Nanobody variants against a Mycenaceae BTB domain-containing protein

The binder covered a largely nonpolar helical surface and the neighbouring strand edge of the target, a BTB domain-containing protein from Mycenaceae. All structures and binding outcomes here came from computed predictions, and none was measured.

Target sequence: MSSPPAKRQRTEDAPITRSEIWKRDGSVVLQAANTRFRVHWSILEQSSTVFRYMQALSRPADQPSVDGCPVVEISADPRDVEQLLNALYIPTFLSQKALPLPTVGSLIRLGRKYQFKDLFDSAVARLTDEYPITLEDFDAVRG

Starting nanobody: DVQLQASGGGSVQAGGSLRLSCVASQNISRFHVMGWYRQVPGSQRERVALIGPGLIMYAGSVEGRFTISRDNAKNSIYLQMNNLKPEDSAVYYCRAKSSGDYWGQGTQVTVSS

Co-folded model of the target and the binder:
Amino acid sequence: MSSPPAKRQRTEDAPITRSEIWKRDGSVVLQAANTRFRVHWSILEQSSTVFRYMQALSRPADQPSVDGCPVVEISADPRDVEQLLNALYIPTFLSQKALPLPTVGSLIRLGRKYQFKDLFDSAVARLTDEYPITLEDFDAVRG
Amino acid sequence: DVQLQASGGGSVQAGGSLRLSCVASQNISRFHVMGWYRQVPGSQRERVALIGPGLIMYAGSVEGRFTISRDNAKNSIYLQMNNLKPEDSAVYYCRAKSSGDYWGQGTQVTVSS
Repeated sequence: MSSPPAKRQRTEDAPITRSEIWKRDGSVVLQAANTRFRVHWSILEQSSTVFRYMQALSRPADQPSVDGCPVVEISADPRDVEQLLNALYIPTFLSQKALPLPTVGSLIRLGRKYQFKDLFDSAVARLTDEYPITLEDFDAVRG
Repeated sequence: DVQLQASGGGSVQAGGSLRLSCVASQNISRFHVMGWYRQVPGSQRERVALIGPGLIMYAGSVEGRFTISRDNAKNSIYLQMNNLKPEDSAVYYCRAKSSGDYWGQGTQVTVSS
């Protein structure tokens, strides 16, 4: 007969979902709200001072809690995180002929917040060149 | 230079709570990452929790029980420790990292069964 009633292992109030951005050999999991992304410390720290110091200070490593990786909670919209990661992992992402304004916004927000300087500068240039919107105008709307 | 002063330690029964504070002598917005570590005599220092701008990591042994937070206005970070266990007994140290690497003096936490 079936085992005793499970502890409701399959039912959760806030289910965690896995992004399509899930690198098999990743070294870190970022969690934004209920979405997880598996990526590489080396990619994050190469472009971001904030992530470089976070990785350095995470030693000695605790045992990872998700798929063999440590988990970093990130206070950002998972859709913004996805765009940031696309920009880091896809070499031609920023070369796209028409980068949608929402995507440019994602890169500005997270590029500034996490000190991805080159990415932030690229996104601001796109904003002003393609949408005649200054950074000040962009910041005021969010205000 | 940068000085970090940790406080809030003490003795508590298992299941209890404590709140640690770490006050910096300078504006903490200058640090990229701050955090809490703990050490039991004879063991290596262990990372407990780290906090950056909108980024938080916890040691697996404390996840769900401890909460790290930051208050820039008070130049402080905090560690709220709930459901404390005897194995949480240790000296707790705060740390701040920018171009420099700064450690506070420890504060003792003792959890009795």

Residues are numbered sequentially along each chain, without an antibody numbering scheme. Each variant was built on and compared with the template, the best design up to that point.

1. A59G was predicted to weaken binding. Neither alanine nor glycine at this CDR2 position held a lasting contact with the target, but binder Arg47 lost its hydrogen bond to the backbone of target Ser58. The effect may have been indirect, through a more flexible backbone.

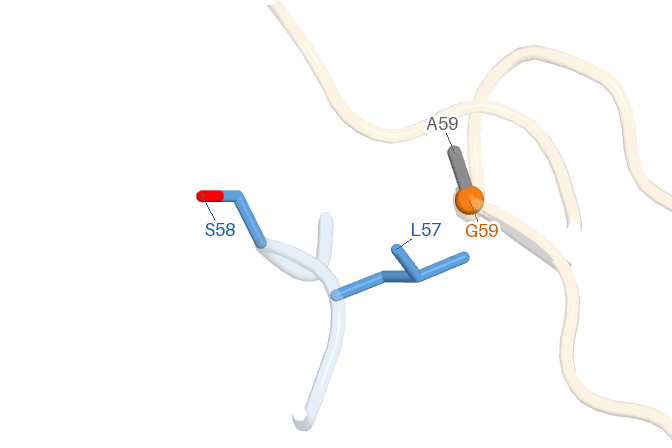
A59G near target Leu57 and Ser58, with the old binder overlaid on the new pose, the old side chain in gray, the new in orange and target residues in blue. In every panel, a dashed line is a polar contact in that particular model; some don't hold up in repeat predictions, and the text doesn't count them.

2. L50V+S98L was computed to be strongly unfavorable. In the template, CDR2 Leu50 rested against target Met54, Leu57 and Ser58, and the backbone of CDR3 Ser98 hydrogen-bonded to target Tyr53. The variant could not be placed reliably, and the two edits could not be judged separately.

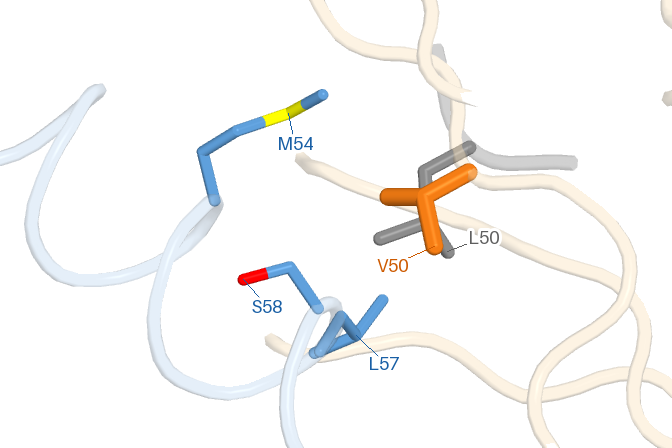
L50V beside target Met54, Leu57 and Ser58.

3. P53A+I56F was predicted to strengthen binding and became the template. In CDR2, Pro53 had leaned on target Val50, whereas Ala53 only grazed target Val50, Lys113 and Tyr114. Binder Phe56 kept the backbone hydrogen bond to target Glu73 and added side-chain contact with it. Binder Gly54 gained a hydrogen bond to target Ser75 and binder Leu55 reached target Val50, while binder Arg47 lost its packing against target Ser58. The loop may have settled more snugly, through either edit or both.

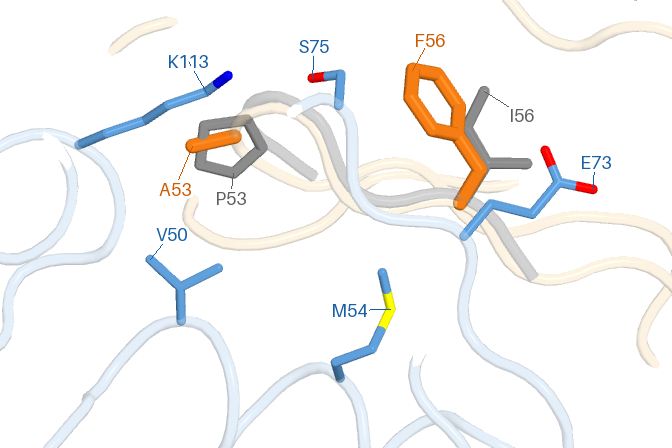
P53A+I56F with target Val50, Met54, Glu73, Ser75 and Lys113.

4. M57F was predicted to weaken binding sharply, leaving no dependable model of the complex. CDR2 Met57 had nestled among target Trp41, Met54, Ser58 and Val72. A flexible methionine can bend into a recess that a rigid ring probably could not enter.

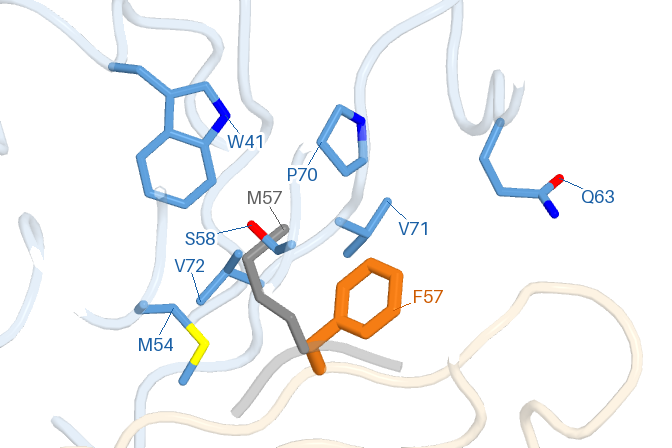
M57F among target Trp41, Met54, Ser58, Pro70 and Val72.

5. L50V alone was computed to be unfavorable. The shorter binder side chain still met target Met54 and Leu57 but no longer reached target Ser58. The penalty was milder than in variant 2, suggesting that S98L had contributed there, although the templates differed.

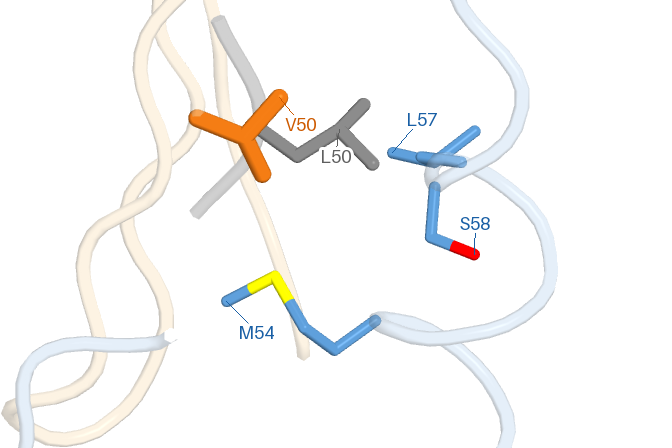
L50V facing target Met54, Leu57 and Ser58.

6. L55F+K97N brought a large predicted loss of binding, and its placement was uncertain. CDR2 Leu55 had filled a hydrophobic pocket of target Val50, Phe51, Met54, Val72, Ile74 and Tyr114, while CDR3 Lys97 lay against target Tyr53 and Leu57. Crowding by phenylalanine or loss of the lysine's long aliphatic stem could each have been responsible.

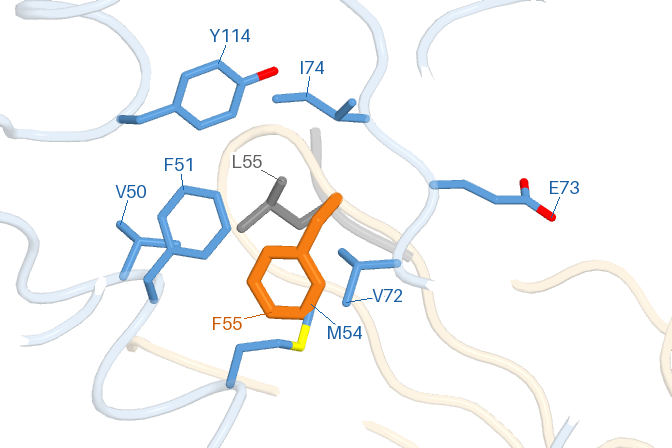
L55F, overlaid on the earlier design's pose, among target Val50, Phe51, Met54, Val72, Ile74 and Tyr114.

7. L50I was computed to be highly unfavorable. Like valine, isoleucine kept target Met54 and Leu57 but missed Ser58. Binder Arg47 regained contact with target Ser58, and binder Leu55 slipped off target Val50. Branching next to the backbone may have suited this site poorly, but the contacts did not explain why isoleucine fared so much worse than valine.

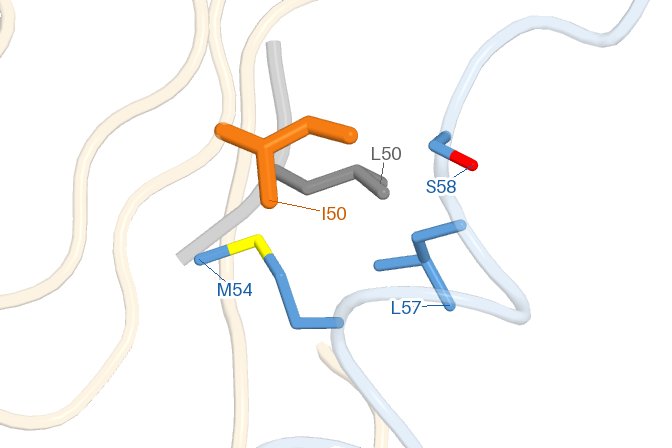
L50I next to target Met54, Leu57 and Ser58.

8. F56R+M57F was predicted to weaken binding greatly. Binder Arg56 kept the backbone bond to target Glu73, formed a salt bridge with it and hydrogen-bonded to target Ser75. Binder Phe57, however, touched only target Pro70, leaving the methionine's recess behind. Binder Arg47 gained contacts with target Leu57 and Ser58, while binder Arg95 lost target Leu57. Given variant 4, M57F could account for the result, which the new polar contacts did not offset.

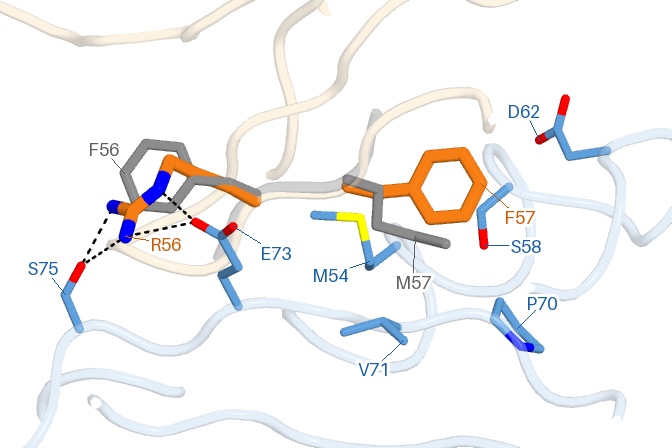
F56R+M57F with target Met54, Ser58, Pro70, Glu73 and Ser75.

9. M57Y was also computed to be very unfavorable, with no credible bound arrangement. Tyrosine, like phenylalanine, seemed a poor fit for the space that binder Met57 occupied between target Trp41, Met54, Ser58 and Val72.

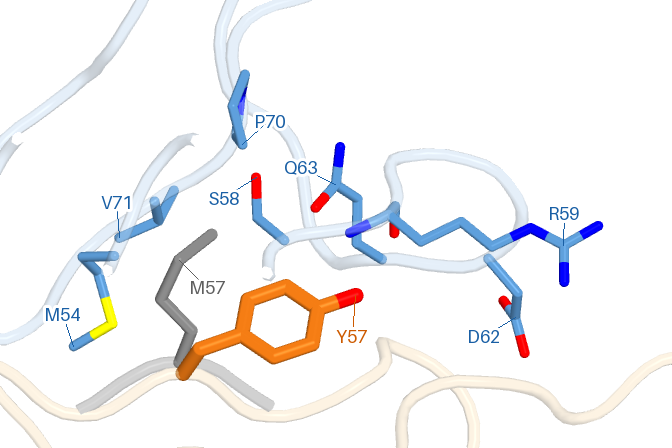
M57Y, overlaid on the earlier design's pose, near target Met54, Ser58, Pro70 and Val71.

10. L55E caused a steep fall in predicted binding, and the complex could not be modelled with confidence. The edit replaced the binder leucine in the pocket around target Phe51, Val72 and Ile74 with a carboxylate. Burying a charge among nonpolar groups is costly, which probably explains the result.

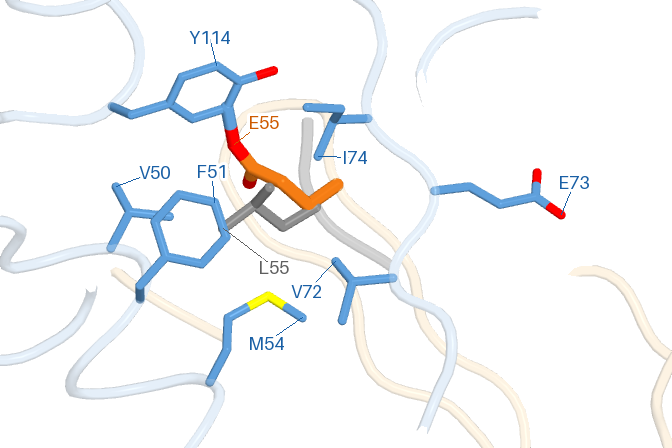
L55E at the pocket of target Val50, Phe51, Met54, Val72, Ile74 and Tyr114.

11. L55I+Y58H was computed to be strongly unfavorable and gave no trustworthy placement. It changed the shape of the binder's pocket-filling Leu55 and shrank CDR2 Tyr58, which had rested on target Glu73. The pocket may have been sensitive to branching, but the histidine could equally have been at fault.

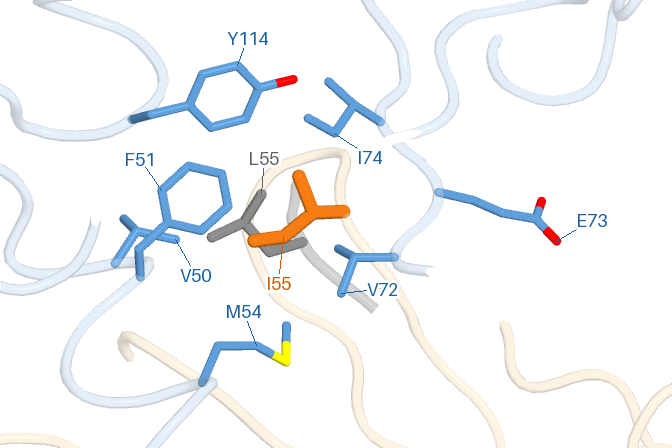
L55I with target Val50, Phe51, Met54, Val72, Ile74 and Tyr114.

12. F56E+R95Y was predicted to weaken binding severely, leaving the binder's position unresolved. Binder Phe56 had lain along target Glu73, and CDR3 Arg95 against target Leu57. A glutamate might have repelled target Glu73, and a tyrosine might have fitted badly beside target Leu57, but neither edit was tested alone.

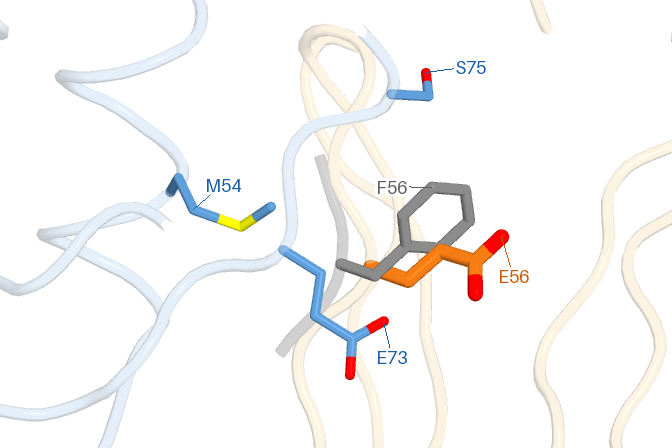
F56E, overlaid on the earlier design's pose, near target Met54, Glu73 and Ser75.

13. H32I was computed to be favorable and was carried forward. CDR1 His32 had contacted target Thr49 and Tyr53, and isoleucine kept both while adding target Val50. An aliphatic side chain apparently covered this mostly nonpolar stretch of helix better than the polar imidazole.

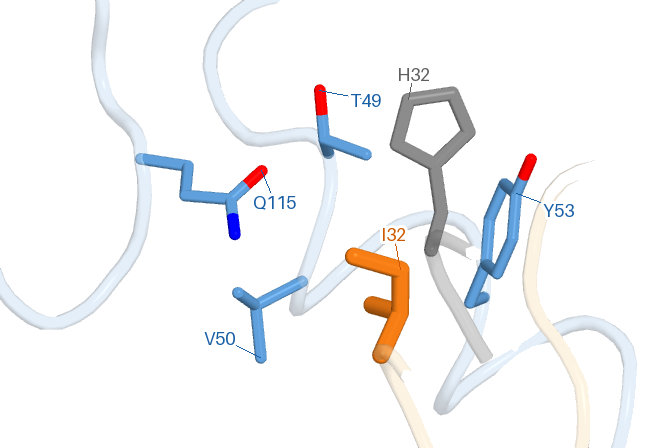
H32I with target Thr49, Val50, Tyr53 and Gln115.

14. L50S was predicted to weaken binding. The small polar side chain retained only target Met54, losing Leu57 and Ser58, and binder Gly54 lost a hydrogen bond to target Ser75. Serine nevertheless cost less than isoleucine had on the previous template, so shape probably mattered here alongside hydrophobicity.

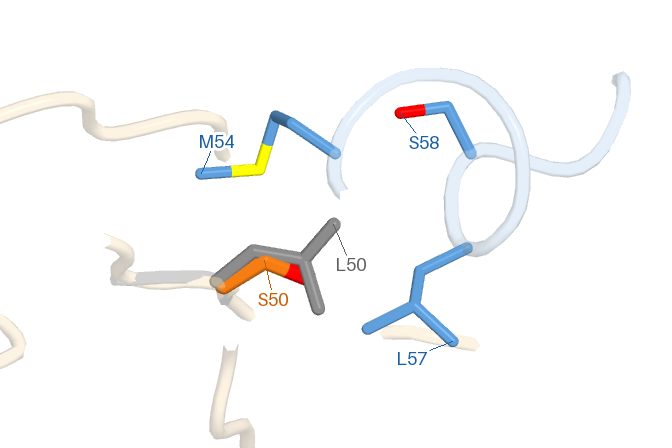
L50S opposite target Met54, Leu57 and Ser58.

15. F56N+S99M was computed to be markedly unfavorable, and no reliable complex emerged. It removed the binder ring lying on target Glu73 and enlarged CDR3 Ser99, which had only brushed target Tyr53. Lost packing, added bulk or both may have mattered.

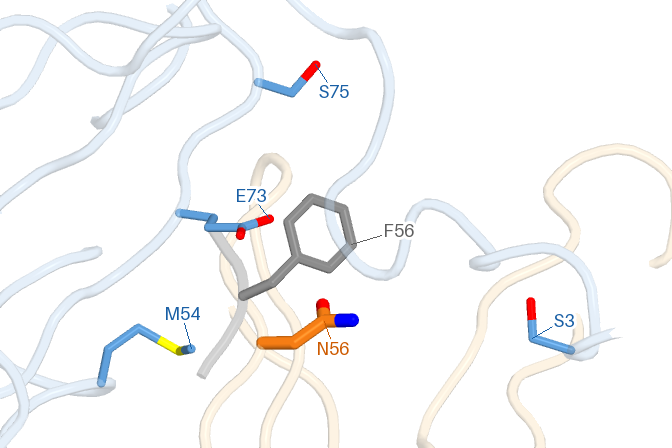
F56N near target Ser3, Met54, Glu73 and Ser75.

16. K97A+S98D was predicted to strengthen binding and became the new template. Binder Ala97 still touched target Tyr53 and Leu57, so the long lysine was not needed for those contacts. Binder Asp98 preserved the backbone hydrogen bond to target Tyr53, while binder Gly54 lost a hydrogen bond to target Ser75. The contacts did not explain the gain, and neither edit could be credited alone.

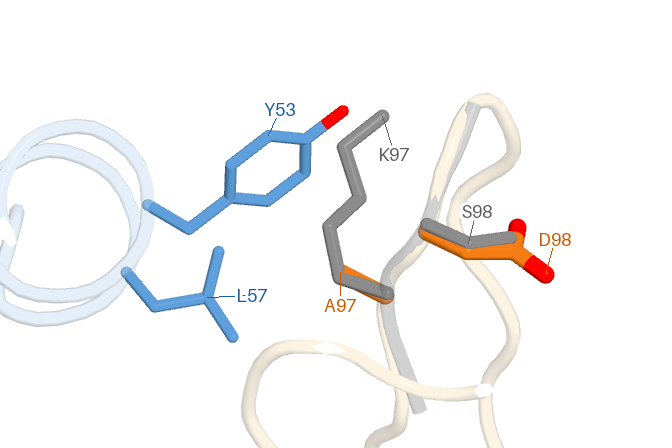
K97A+S98D against target Tyr53 and Leu57.

17. I32N+A97L was computed to be very unfavorable. Binder Asn32 kept target Tyr53 and hydrogen-bonded to target Gln115, but gave up target Thr49 and Val50. Binder Leu97 met the same residues as alanine, target Tyr53 and Leu57. Binder Gly54 regained its bond to target Ser75, yet binder Tyr37 lost its hydrogen bond to target Leu57, binder Leu50 left target Ser58, and binder Ala53 left target Val50. These scattered losses suggested that one or both edits had shifted the binder on the helix.

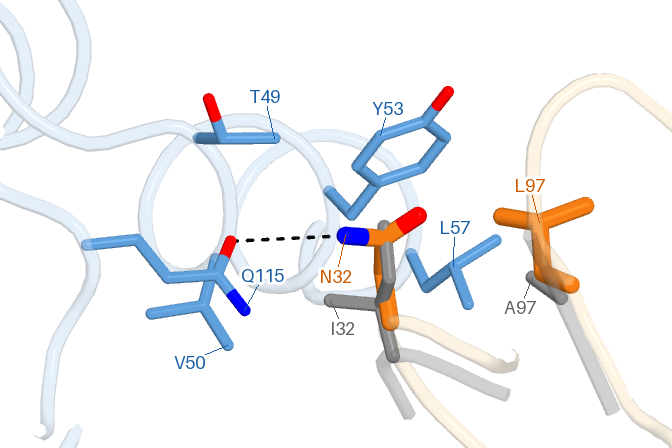
I32N+A97L with target Thr49, Val50, Tyr53, Leu57 and Gln115.

18. G54F was predicted to weaken binding substantially, with no dependable placement. CDR2 Gly54 had formed a backbone-to-backbone hydrogen bond with target Ser75. This close approach may have left no room for a ring, or required a backbone conformation that favors glycine.

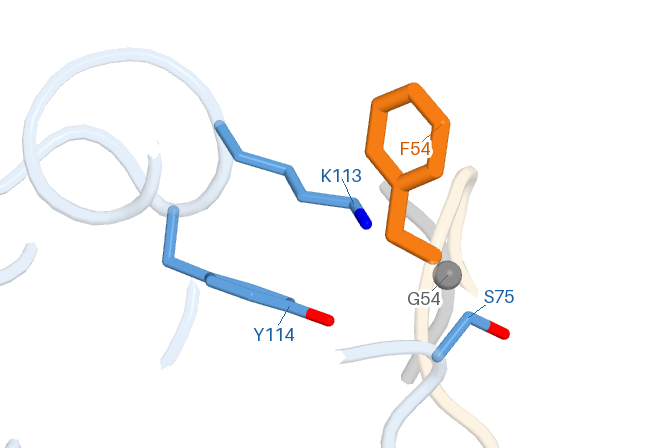
G54F near target Ser75, Lys113 and Tyr114.

The best design overall was variant 16, carrying H32I+P53A+I56F+K97A+S98D. It was predicted to bind far more strongly than the starting nanobody, with a confidently modelled interface.

Final sequence: DVQLQASGGGSVQAGGSLRLSCVASQNISRFIVMGWYRQVPGSQRERVALIGAGLFMYAGSVEGRFTISRDNAKNSIYLQMNNLKPEDSAVYYCRAADSGDYWGQGTQVTVSS

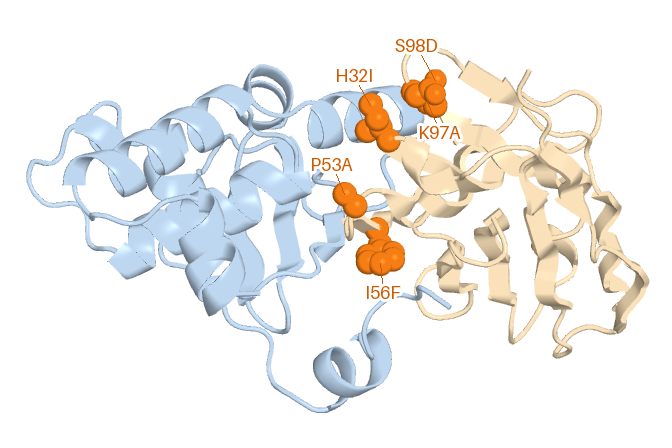
The final complex, with the target in pale blue, the binder in pale orange and side chains that differ from the start as orange spheres.

On this target, the predictions favored a closely fitted, nonpolar CDR2. Binder Leu55 filled the pocket around target Phe51, Val72 and Ile74, flexible Met57 occupied the recess by target Trp41, and Leu50 spanned target Met54, Leu57 and Ser58. Every variant that altered one of these three had weaker predicted binding. Binder Gly54 and Phe56 made backbone bonds to target Ser75 and Glu73, and the final model also placed the Phe56 ring against target Glu73 and Pro5.

Along the target helix, the predictions favored aliphatic isoleucine at binder position 32, over target Thr49, Val50 and Tyr53. Binder Val33, Tyr37 and Arg95 supported the contact with target Leu57. Small Ala53 with aromatic Phe56, and small Ala97 with acidic Asp98, were favored as binder pairs, with their individual contributions unresolved.

The predictions argued against aromatic rings at binder positions 54 and 57, a negative charge at 55, shorter or beta-branched side chains at 50, and glycine at 59. New hydrogen bonds or salt bridges did not rescue variants that lost nonpolar packing. Binder Glu46 remained close to the like-charged target Asp62, a possible repulsion that no variant tested.